User: A tryptophan on one helix of the target, a GCN5-related N-acetyltransferase from Burkholderiales, stands out at the site this nanobody is modelled against. What surrounds it?

Target: MIPVMLSLAPVAACDFEEMLAIRMETLRESLERLGRFDPARARERLEAGFAPEYMRHIVQDDQRVGYITLRPASGQVPRTLQLDHLYIRPIFQSGGIGAWALDWAKAQALLQDCDITLSALKQSAANRFYLRHGFIQVGESEFDLDYRWSQSRGVPA

Starting nanobody: EVQLVESGGGQVETGGSLRLSCQASGSTSLINFLAWFRQRPGKEREFVATIFVIGGLKTYGSSVKGRFTISRDNAKSTVYLQMNSLKPEDTAVYYCYALLRASGSWGQGTQVTVSS

Co-folded model of the target and the binder:
């Protein structure tokens, strides 16, 4: 059996439309349930946050199946990385790709001596995913729950 | 639960080499990546290297890149750290770390001493 090959690839400016399509595909159901799905707004949100130096394509067997965005969160104590996006195309979900990419984010946090923070839409499946992977809820807003993963958890005394 | 046991530490002269091993046991199928950390005298524990179970992605701390190599033997549930061109500042207790889904596990450490 040939092992599944997972990797990360650099993002270029010309990848914007592909990434927008992935964002919309991934969030459509959750946002429609909230009455908030809007392609123009989705484009505006991605434009505002588009920062290739912090973005990576998630690649399985030479196919782009999603992307991840992990950037420094200024002014945070302890030092923190913000996980802005972790999107896997629906057809590729439930195969462990999201968990693999999240572990890459944790490895980056360990390398940089940082925690990780993120927000997830209320009522989305993402909430159970992050709880299962060691994040704890640290806040709440109108539409989101806020989570943190502490890199110091489990450190020997 | 996963248990990690490091071995291969010892004393070596500057410019020498050592190979550290970390044997994992227990629920090893739950391990997502393995890493080496070290704690130099009077310093906080610092990242050295990682290797992912799926895909084999490797990452190194800047102070060891080019000199240290992390590798893995899937059949033996063992991760290795090949340390070449050792310097006195590499003297530290080296710890193995395994990340599972919710939390990580640490080994007890192995001492590496690099003499002039």
């Amino acid at each position: 059996m040939i092992p599944v090959m997972l990797s990360l690839a650099p993002v270029a400016a010309c990848d914007f439309e592909e990434m927008l399509a992935i964002r919309m595909e991934t969030l459509r159901e959750s946002l429609e349930r909230l009455g908030r799905f809007d392609p123009a707004r989705a484009r505006e949100r991605l434009e505002a946050g588009f920062a290739p130096e912090y973005m990576r394509h998630i690649v399985q067997d030479d196919q782009r199946v999603g992307y991840i965005t992990l950037r420094p969160a200024s002014g945070q104590v302890p030092r923190t990385l913000q996980l802005d996006h972790l999107y896997i195309r629906p057809i590729f979900q439930s195969g462990g790709i999201g968990a693999w990419a999240l572990d890459w984010a944790k490895a980056q946090a360990l390398l940089q001596d940082c925690d990780i923070t993120l927000s997830a839409l209320k009522q989305s499946a993402a909430n159970r995913f992050y709880l299962r992977h060691g994040f704890i809820q640290v806040g709440e807003s109108e539409f989101d729950l806020d989570y943190r993963w502490s890199q110091s958890r489990g450190v020997p005394a | 639960e996963v248990q990690l046991v490091e071995s291969g530490g010892g004393q070596v002269e500057t410019g020498g080499s050592l190979r550290l091993s970390c044997q994992a046991s227990g629920s090893t199928s739950l391990i997502n990546f393995l890493a080496w950390f070290r704690q130099r005298p009077g310093k906080e524990r610092e990242f050295v290297a990682t290797i992912f179970v799926i895909g084999g992605l490797k990452t190194y701390g800047s102070s060891v890149k080019g000199r240290f190599t992390i590798s893995r033997d899937n059949a033996k549930s063992t991760v290795y750290l090949q340390m070449n061109s050792l310097k006195p500042e590499d003297t530290a207790v080296y710890y193995c770390y395994a990340l599972l889904r919710a939390s990580g596990s640490w080994g007890q450490g192995t001492q590496v001493t690099v003499s002039s």

Expert: That is Trp100, numbering each chain sequentially rather than by an antibody scheme. Its helix also presents Asp103, Trp104, Lys106, Ala107, Leu110 and Leu111 to the binder's three CDR loops and part of its framework. Every structure here is a model, and every effect on binding is an estimate untested by experiment.

User: The first trial changes binder arginine 101 to glutamate. What happens?

Expert: In CDR3, Arg101 hydrogen-bonds through its backbone to target Lys106 and rests against His133 and the like-charged Arg132. The change is predicted to be neutral, so the start remains the reference, the best design so far. Glu101 keeps these contacts and forms a salt bridge with Arg132, perhaps too exposed to water to add much.

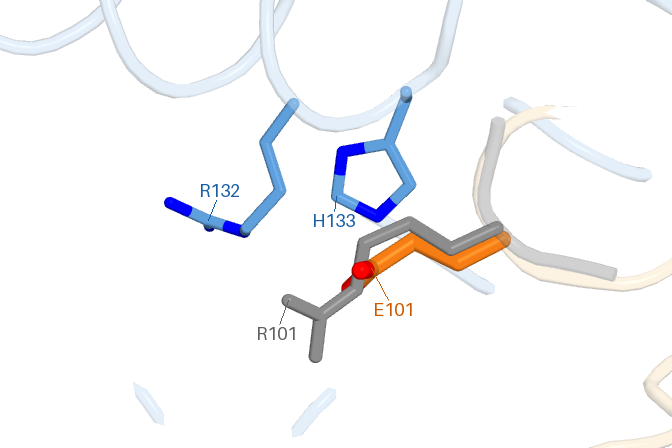
Arginine 101 to glutamate beside target Arg132 and His133, with the old side chain gray, the new one orange and target residues blue. Here and below, any dashes link polar atoms that lie close in one sampled model; only those that persist from model to model count as bonds in the text.

User: And binder leucine 34 to asparagine?

Expert: Leu34, in CDR1, has no consistent contact with the target. The variant is predicted to bind more tightly and becomes the reference. Asn34 has no regular partner either, so contacts do not explain the gain.

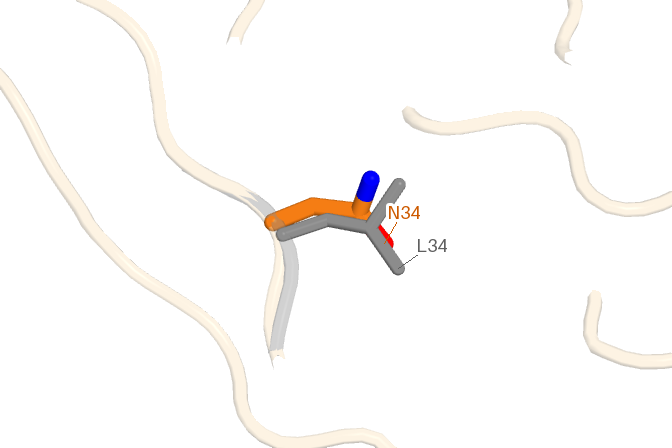
Leucine 34 to asparagine, with no target residue near enough to draw.

User: What about binder phenylalanine 33 to asparagine?

Expert: This CDR1 ring lies across target Asp103, Ala107 and Leu110. Predicted binding is far weaker. No reliable pose emerges, probably because a small polar amide cannot replace the ring's broad cover of the helix.

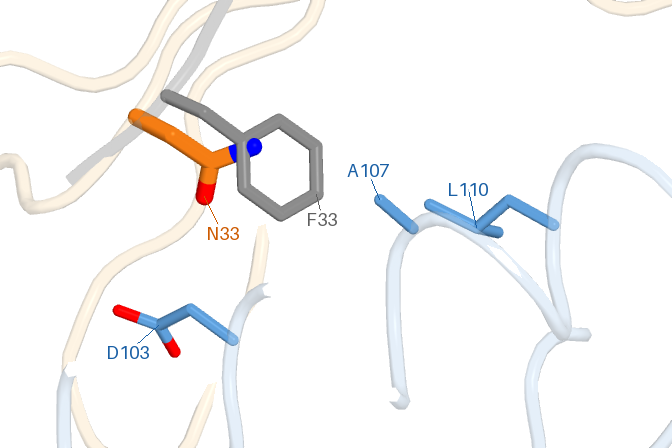
Phenylalanine 33 to asparagine, with target Asp103, Ala107 and Leu110.

User: How does binder arginine 101 to asparagine fare?

Expert: Arg101 meets target Lys106, Arg132 and His133. The variant ties with the reference in silico and is set aside. Asn101 keeps only the backbone bond to Lys106. Elsewhere, binder Arg45 replaces Trp106 in bonding to target Gly154, and binder Tyr95 reaches target Pro156, while binder Ile54 and Leu99 lose touch with target Leu6 and Asp103, respectively. These shifts may cancel.

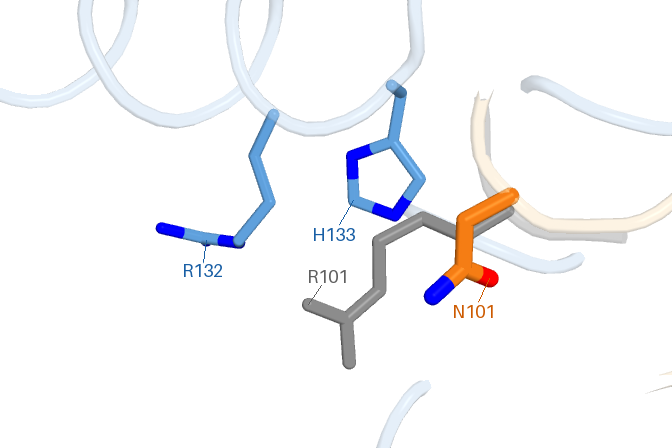
Arginine 101 to asparagine, near target Arg132 and His133.

User: What does binder asparagine 32 to glycine do?

Expert: Asn32, in CDR1, sits against target Asp103 and hydrogen-bonds to it. The change is predicted to be beneficial and joins Asn34 in the reference. Gly32 only grazes Asp103, but binder Phe33 now also reaches target Lys106. Removing the side chain may let the neighboring ring settle better, outweighing the lost bond.

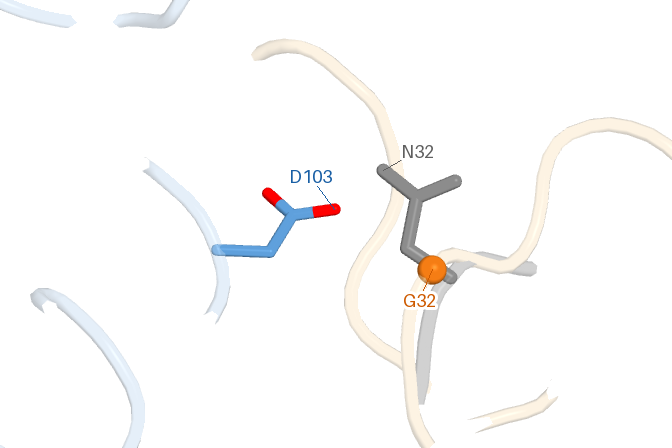
Asparagine 32 to glycine, beside target Asp103.

User: And changing binder leucine 99 to arginine?

Expert: Leu99, in CDR3, leans on target Asp103 and Lys106. The variant underperforms badly in silico. It adopts a different pose, with Arg99 salt-bridged to target Glu18 and against the like-charged Arg64. A long, positive side chain may fit poorly beside Lys106 at the original site.

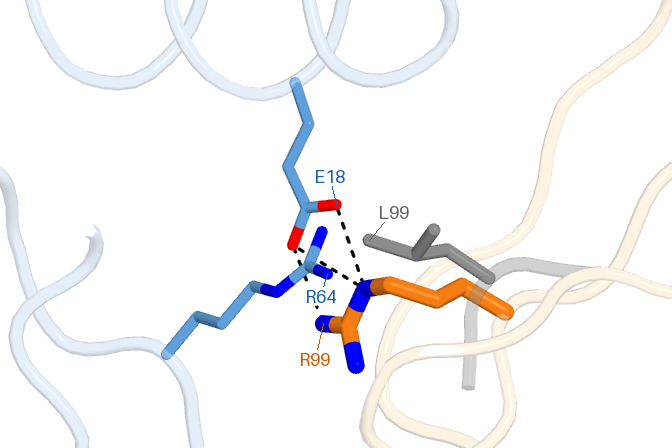
Leucine 99 to arginine near target Glu18 and Arg64, with the earlier binder overlaid on the variant's pose.

User: What comes of binder leucine 57 to phenylalanine?

Expert: Leu57, in CDR2, just brushes target Trp104. The variant is predicted to bind more weakly. Phe57 makes equally slight contact, so the ring adds no evident packing, though the contacts leave the loss unexplained.

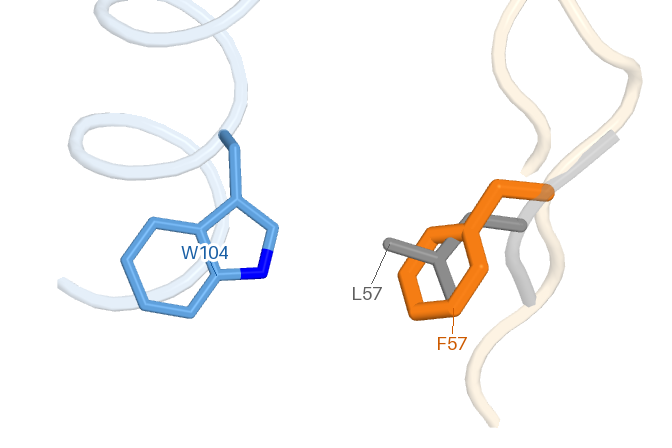
Leucine 57 to phenylalanine, near target Trp104.

User: How about binder phenylalanine 33 to leucine?

Expert: In the reference, Phe33 spans target Asp103, Lys106, Ala107 and Leu110. The change is predicted to be strongly deleterious. Leu33 reaches only Asp103, which suggests that being hydrophobic is insufficient without the ring's length and flat face.

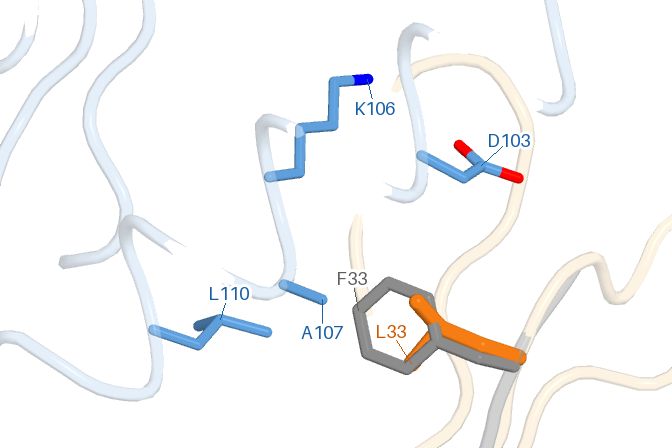
Phenylalanine 33 to leucine, with target Asp103, Lys106, Ala107 and Leu110.

User: And binder phenylalanine 33 to tyrosine?

Expert: Phe33 covers that same stretch of helix. This variant is far inferior by the score, and it cannot be placed on the target with confidence. Tyrosine adds only a hydroxyl, so the site probably lacks either room or a polar partner for it.

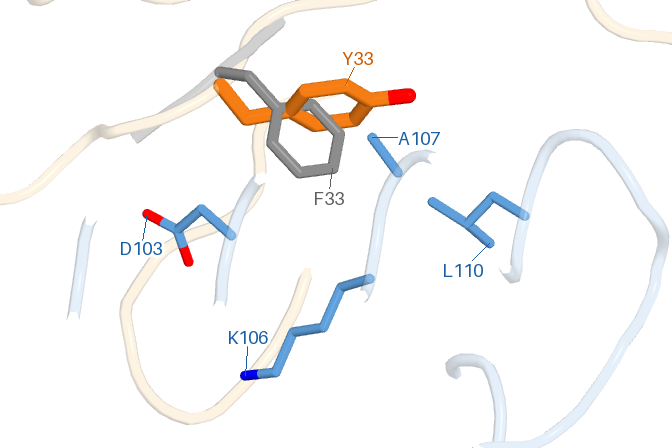
Phenylalanine 33 to tyrosine, with target Asp103, Lys106, Ala107 and Leu110.

User: What follows from binder glycine 32 to leucine?

Expert: Gly32 makes only glancing contact with target Asp103. Predicted binding is much weaker, and the pose becomes uncertain. Since glycine also outperforms asparagine in silico, this position likely needs minimal bulk or glycine's backbone freedom.

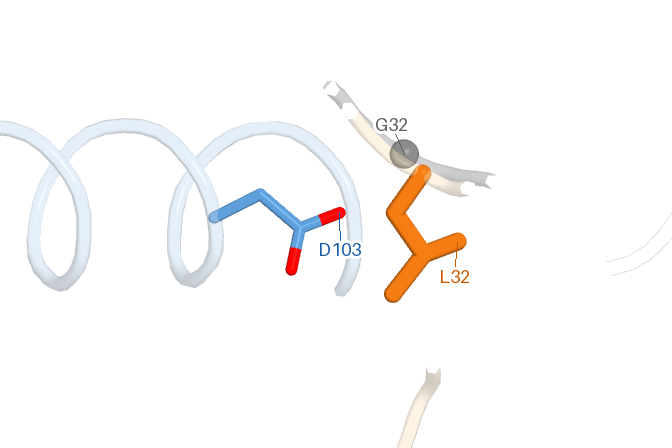
Glycine 32 to leucine, beside target Asp103.

User: What about binder arginine 101 to leucine?

Expert: Arg101 lies against target Arg132 and His133, with its backbone bonded to Lys106. Predicted binding is about the same, and the reference stands. Leu101 retains His133 and the backbone bond, while binder Arg45 gains a hydrogen bond to the backbone of target Arg153. The Lys106 bond survives each substitution, which may explain the tolerance here.

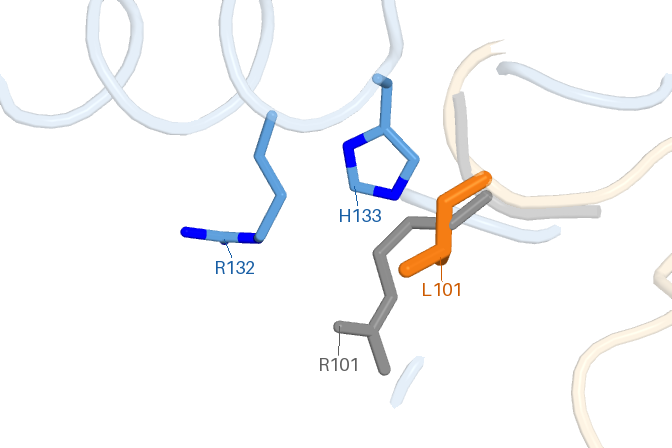
Arginine 101 to leucine, near target Arg132 and His133.

User: How does the trial of binder tyrosine 97 to lysine go?

Expert: Tyr97, in CDR3, rests on target Leu110. The variant is predicted to bind far more weakly. It has no dependable pose, plausibly because a flexible, charged chain replaces an aromatic surface against a nonpolar residue.

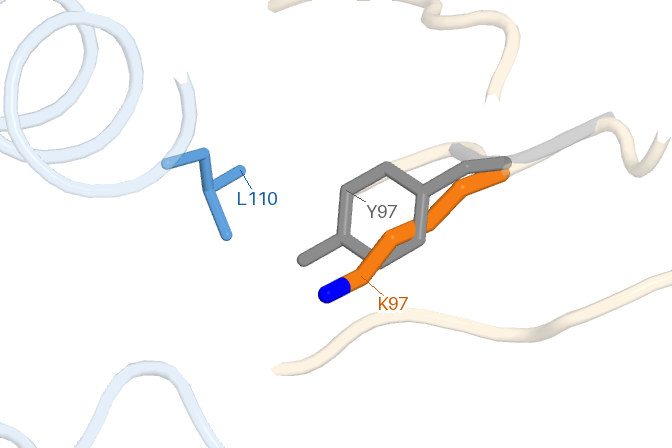
Tyrosine 97 to lysine near target Leu110, with the variant overlaid on the earlier design's pose.

User: And binder isoleucine 54 to glutamate?

Expert: Ile54, in CDR2, nestles against target Leu6 and Trp100, and its backbone hydrogen-bonds to that tryptophan. The change is predicted to be highly deleterious, leaving no trustworthy model of the complex. Burying a carboxylate in this greasy patch would likely cost it its surrounding water with little in return.

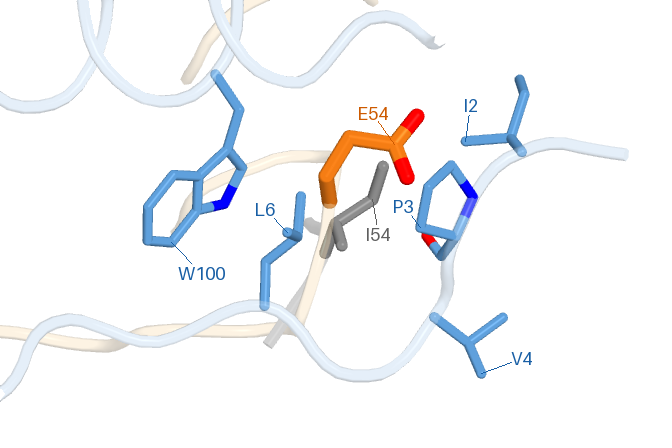
Isoleucine 54 to glutamate, among target Ile2, Pro3, Val4, Leu6 and Trp100.

User: What happens with binder leucine 30 to alanine?

Expert: Leu30, in CDR1, has no lasting contact with the target. The variant outperforms the reference in silico and replaces it, keeping Gly32 and Asn34. Ala30 also lacks a steady partner, although binder Arg45 gains a hydrogen bond to the backbone of target Arg153. The benefit may be indirect, perhaps through loop shape.

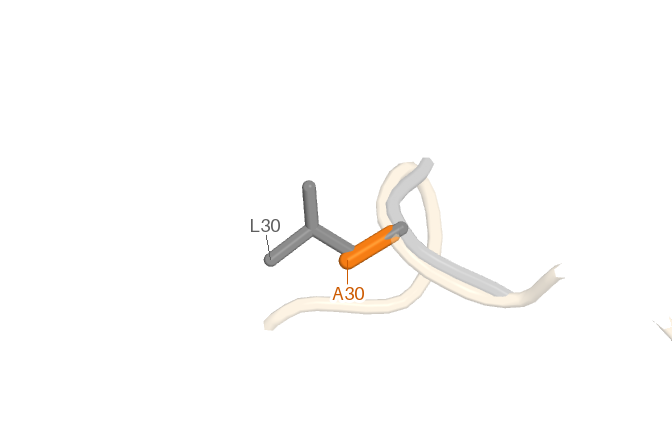
Leucine 30 to alanine, with no target residue near enough to draw.

User: How about binder serine 103 to glycine?

Expert: Ser103, in CDR3, does not steadily engage the target. The change is predicted to be neutral and is not kept. Gly103 is similarly unengaged, which may be why it matters little. Binder Arg45 trades its bond to target Arg153 for contact with Pro156.

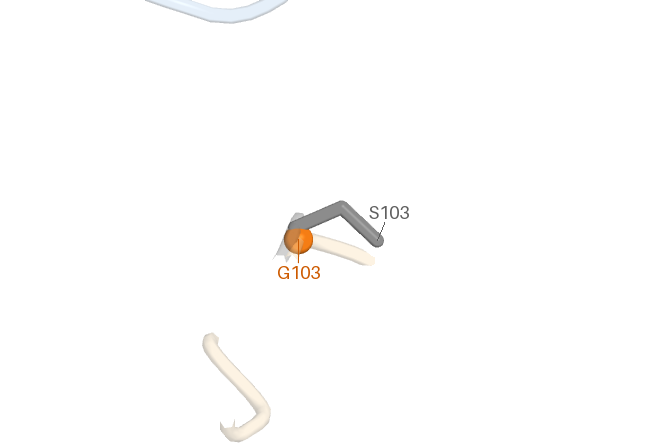
Serine 103 to glycine, with no target residue close enough to show.

User: And binder threonine 50 to valine?

Expert: Thr50, in CDR2, only skims target Ala107. The variant is about level by the score, so threonine stays. Val50 is similar in size and hardly reaches Ala107 either, probably too little for its extra hydrophobicity to count. Binder Arg45 and Tyr95 pick up target Pro156, while the bond to Arg153 disappears.

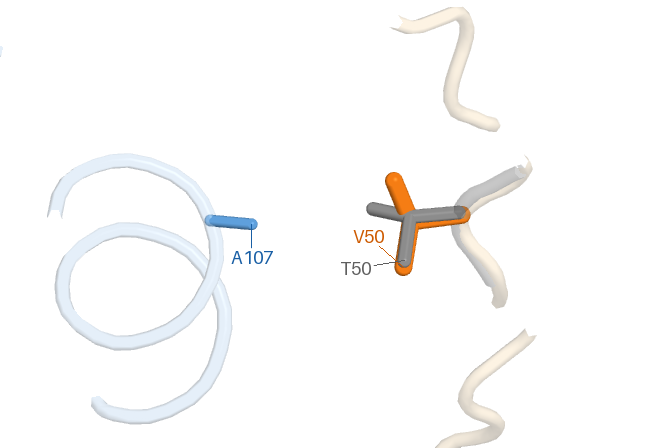
Threonine 50 to valine, near target Ala107.

User: What does binder leucine 99 to aspartate do?

Expert: Leu99 sits against target Asp103 and Lys106. Predicted binding is far weaker. Asp99 forms a salt bridge with Lys106 but lies near the negative Asp103, and binder Arg45 loses its bond to target Arg153. Arginine also fares poorly here, so either charge may be repelled by one member of this pair, whereas leucine can lie along both.

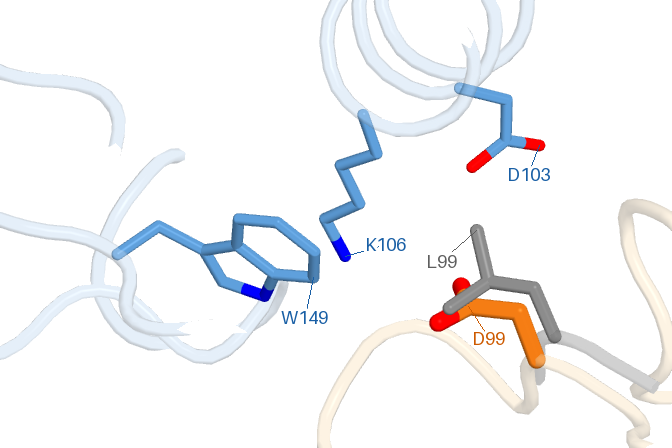
Leucine 99 to aspartate, with target Asp103, Lys106 and Trp149.

User: Which design is best overall?

Expert: It combines leucine 30 to alanine, asparagine 32 to glycine and leucine 34 to asparagine, all in CDR1. Its predicted binding is far stronger than the start's, and its interface is modelled with confidence.

Final nanobody: EVQLVESGGGQVETGGSLRLSCQASGSTSAIGFNAWFRQRPGKEREFVATIFVIGGLKTYGSSVKGRFTISRDNAKSTVYLQMNSLKPEDTAVYYCYALLRASGSWGQGTQVTVSS

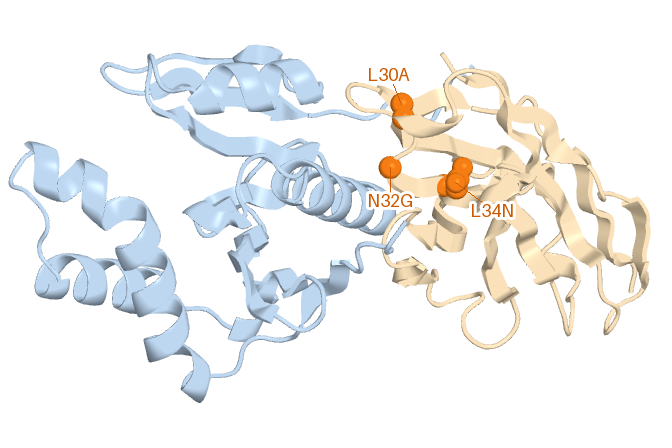
The whole final complex, with the target pale blue, the binder pale orange and side chains that differ from the start as orange spheres.

User: So what does this target want from a binder?

Expert: The predictions favor nonpolar side chains fitted along the target helix from Trp100 to Leu111. On the binder, that means phenylalanine at 33, a hydrophobic residue such as isoleucine at 54, an aromatic such as tyrosine at 97 and an uncharged one such as leucine at 99. Binder Phe37, Phe47 and Phe52 also line this helix, though no trial tests them.

Around binder Phe33, they favor glycine at 32, and alanine at 30 and asparagine at 34 over leucines. Position 101 bonds through its backbone and accepts varied side chains, and the modest changes at 50 and 103 make little difference.

They disfavor leucine, asparagine or even tyrosine at 33, bulk at 32, phenylalanine at 57, and the charged residues tried at 54, 97 and 99. A new salt bridge alone is a poor guide here, since no change that creates one improves predicted binding.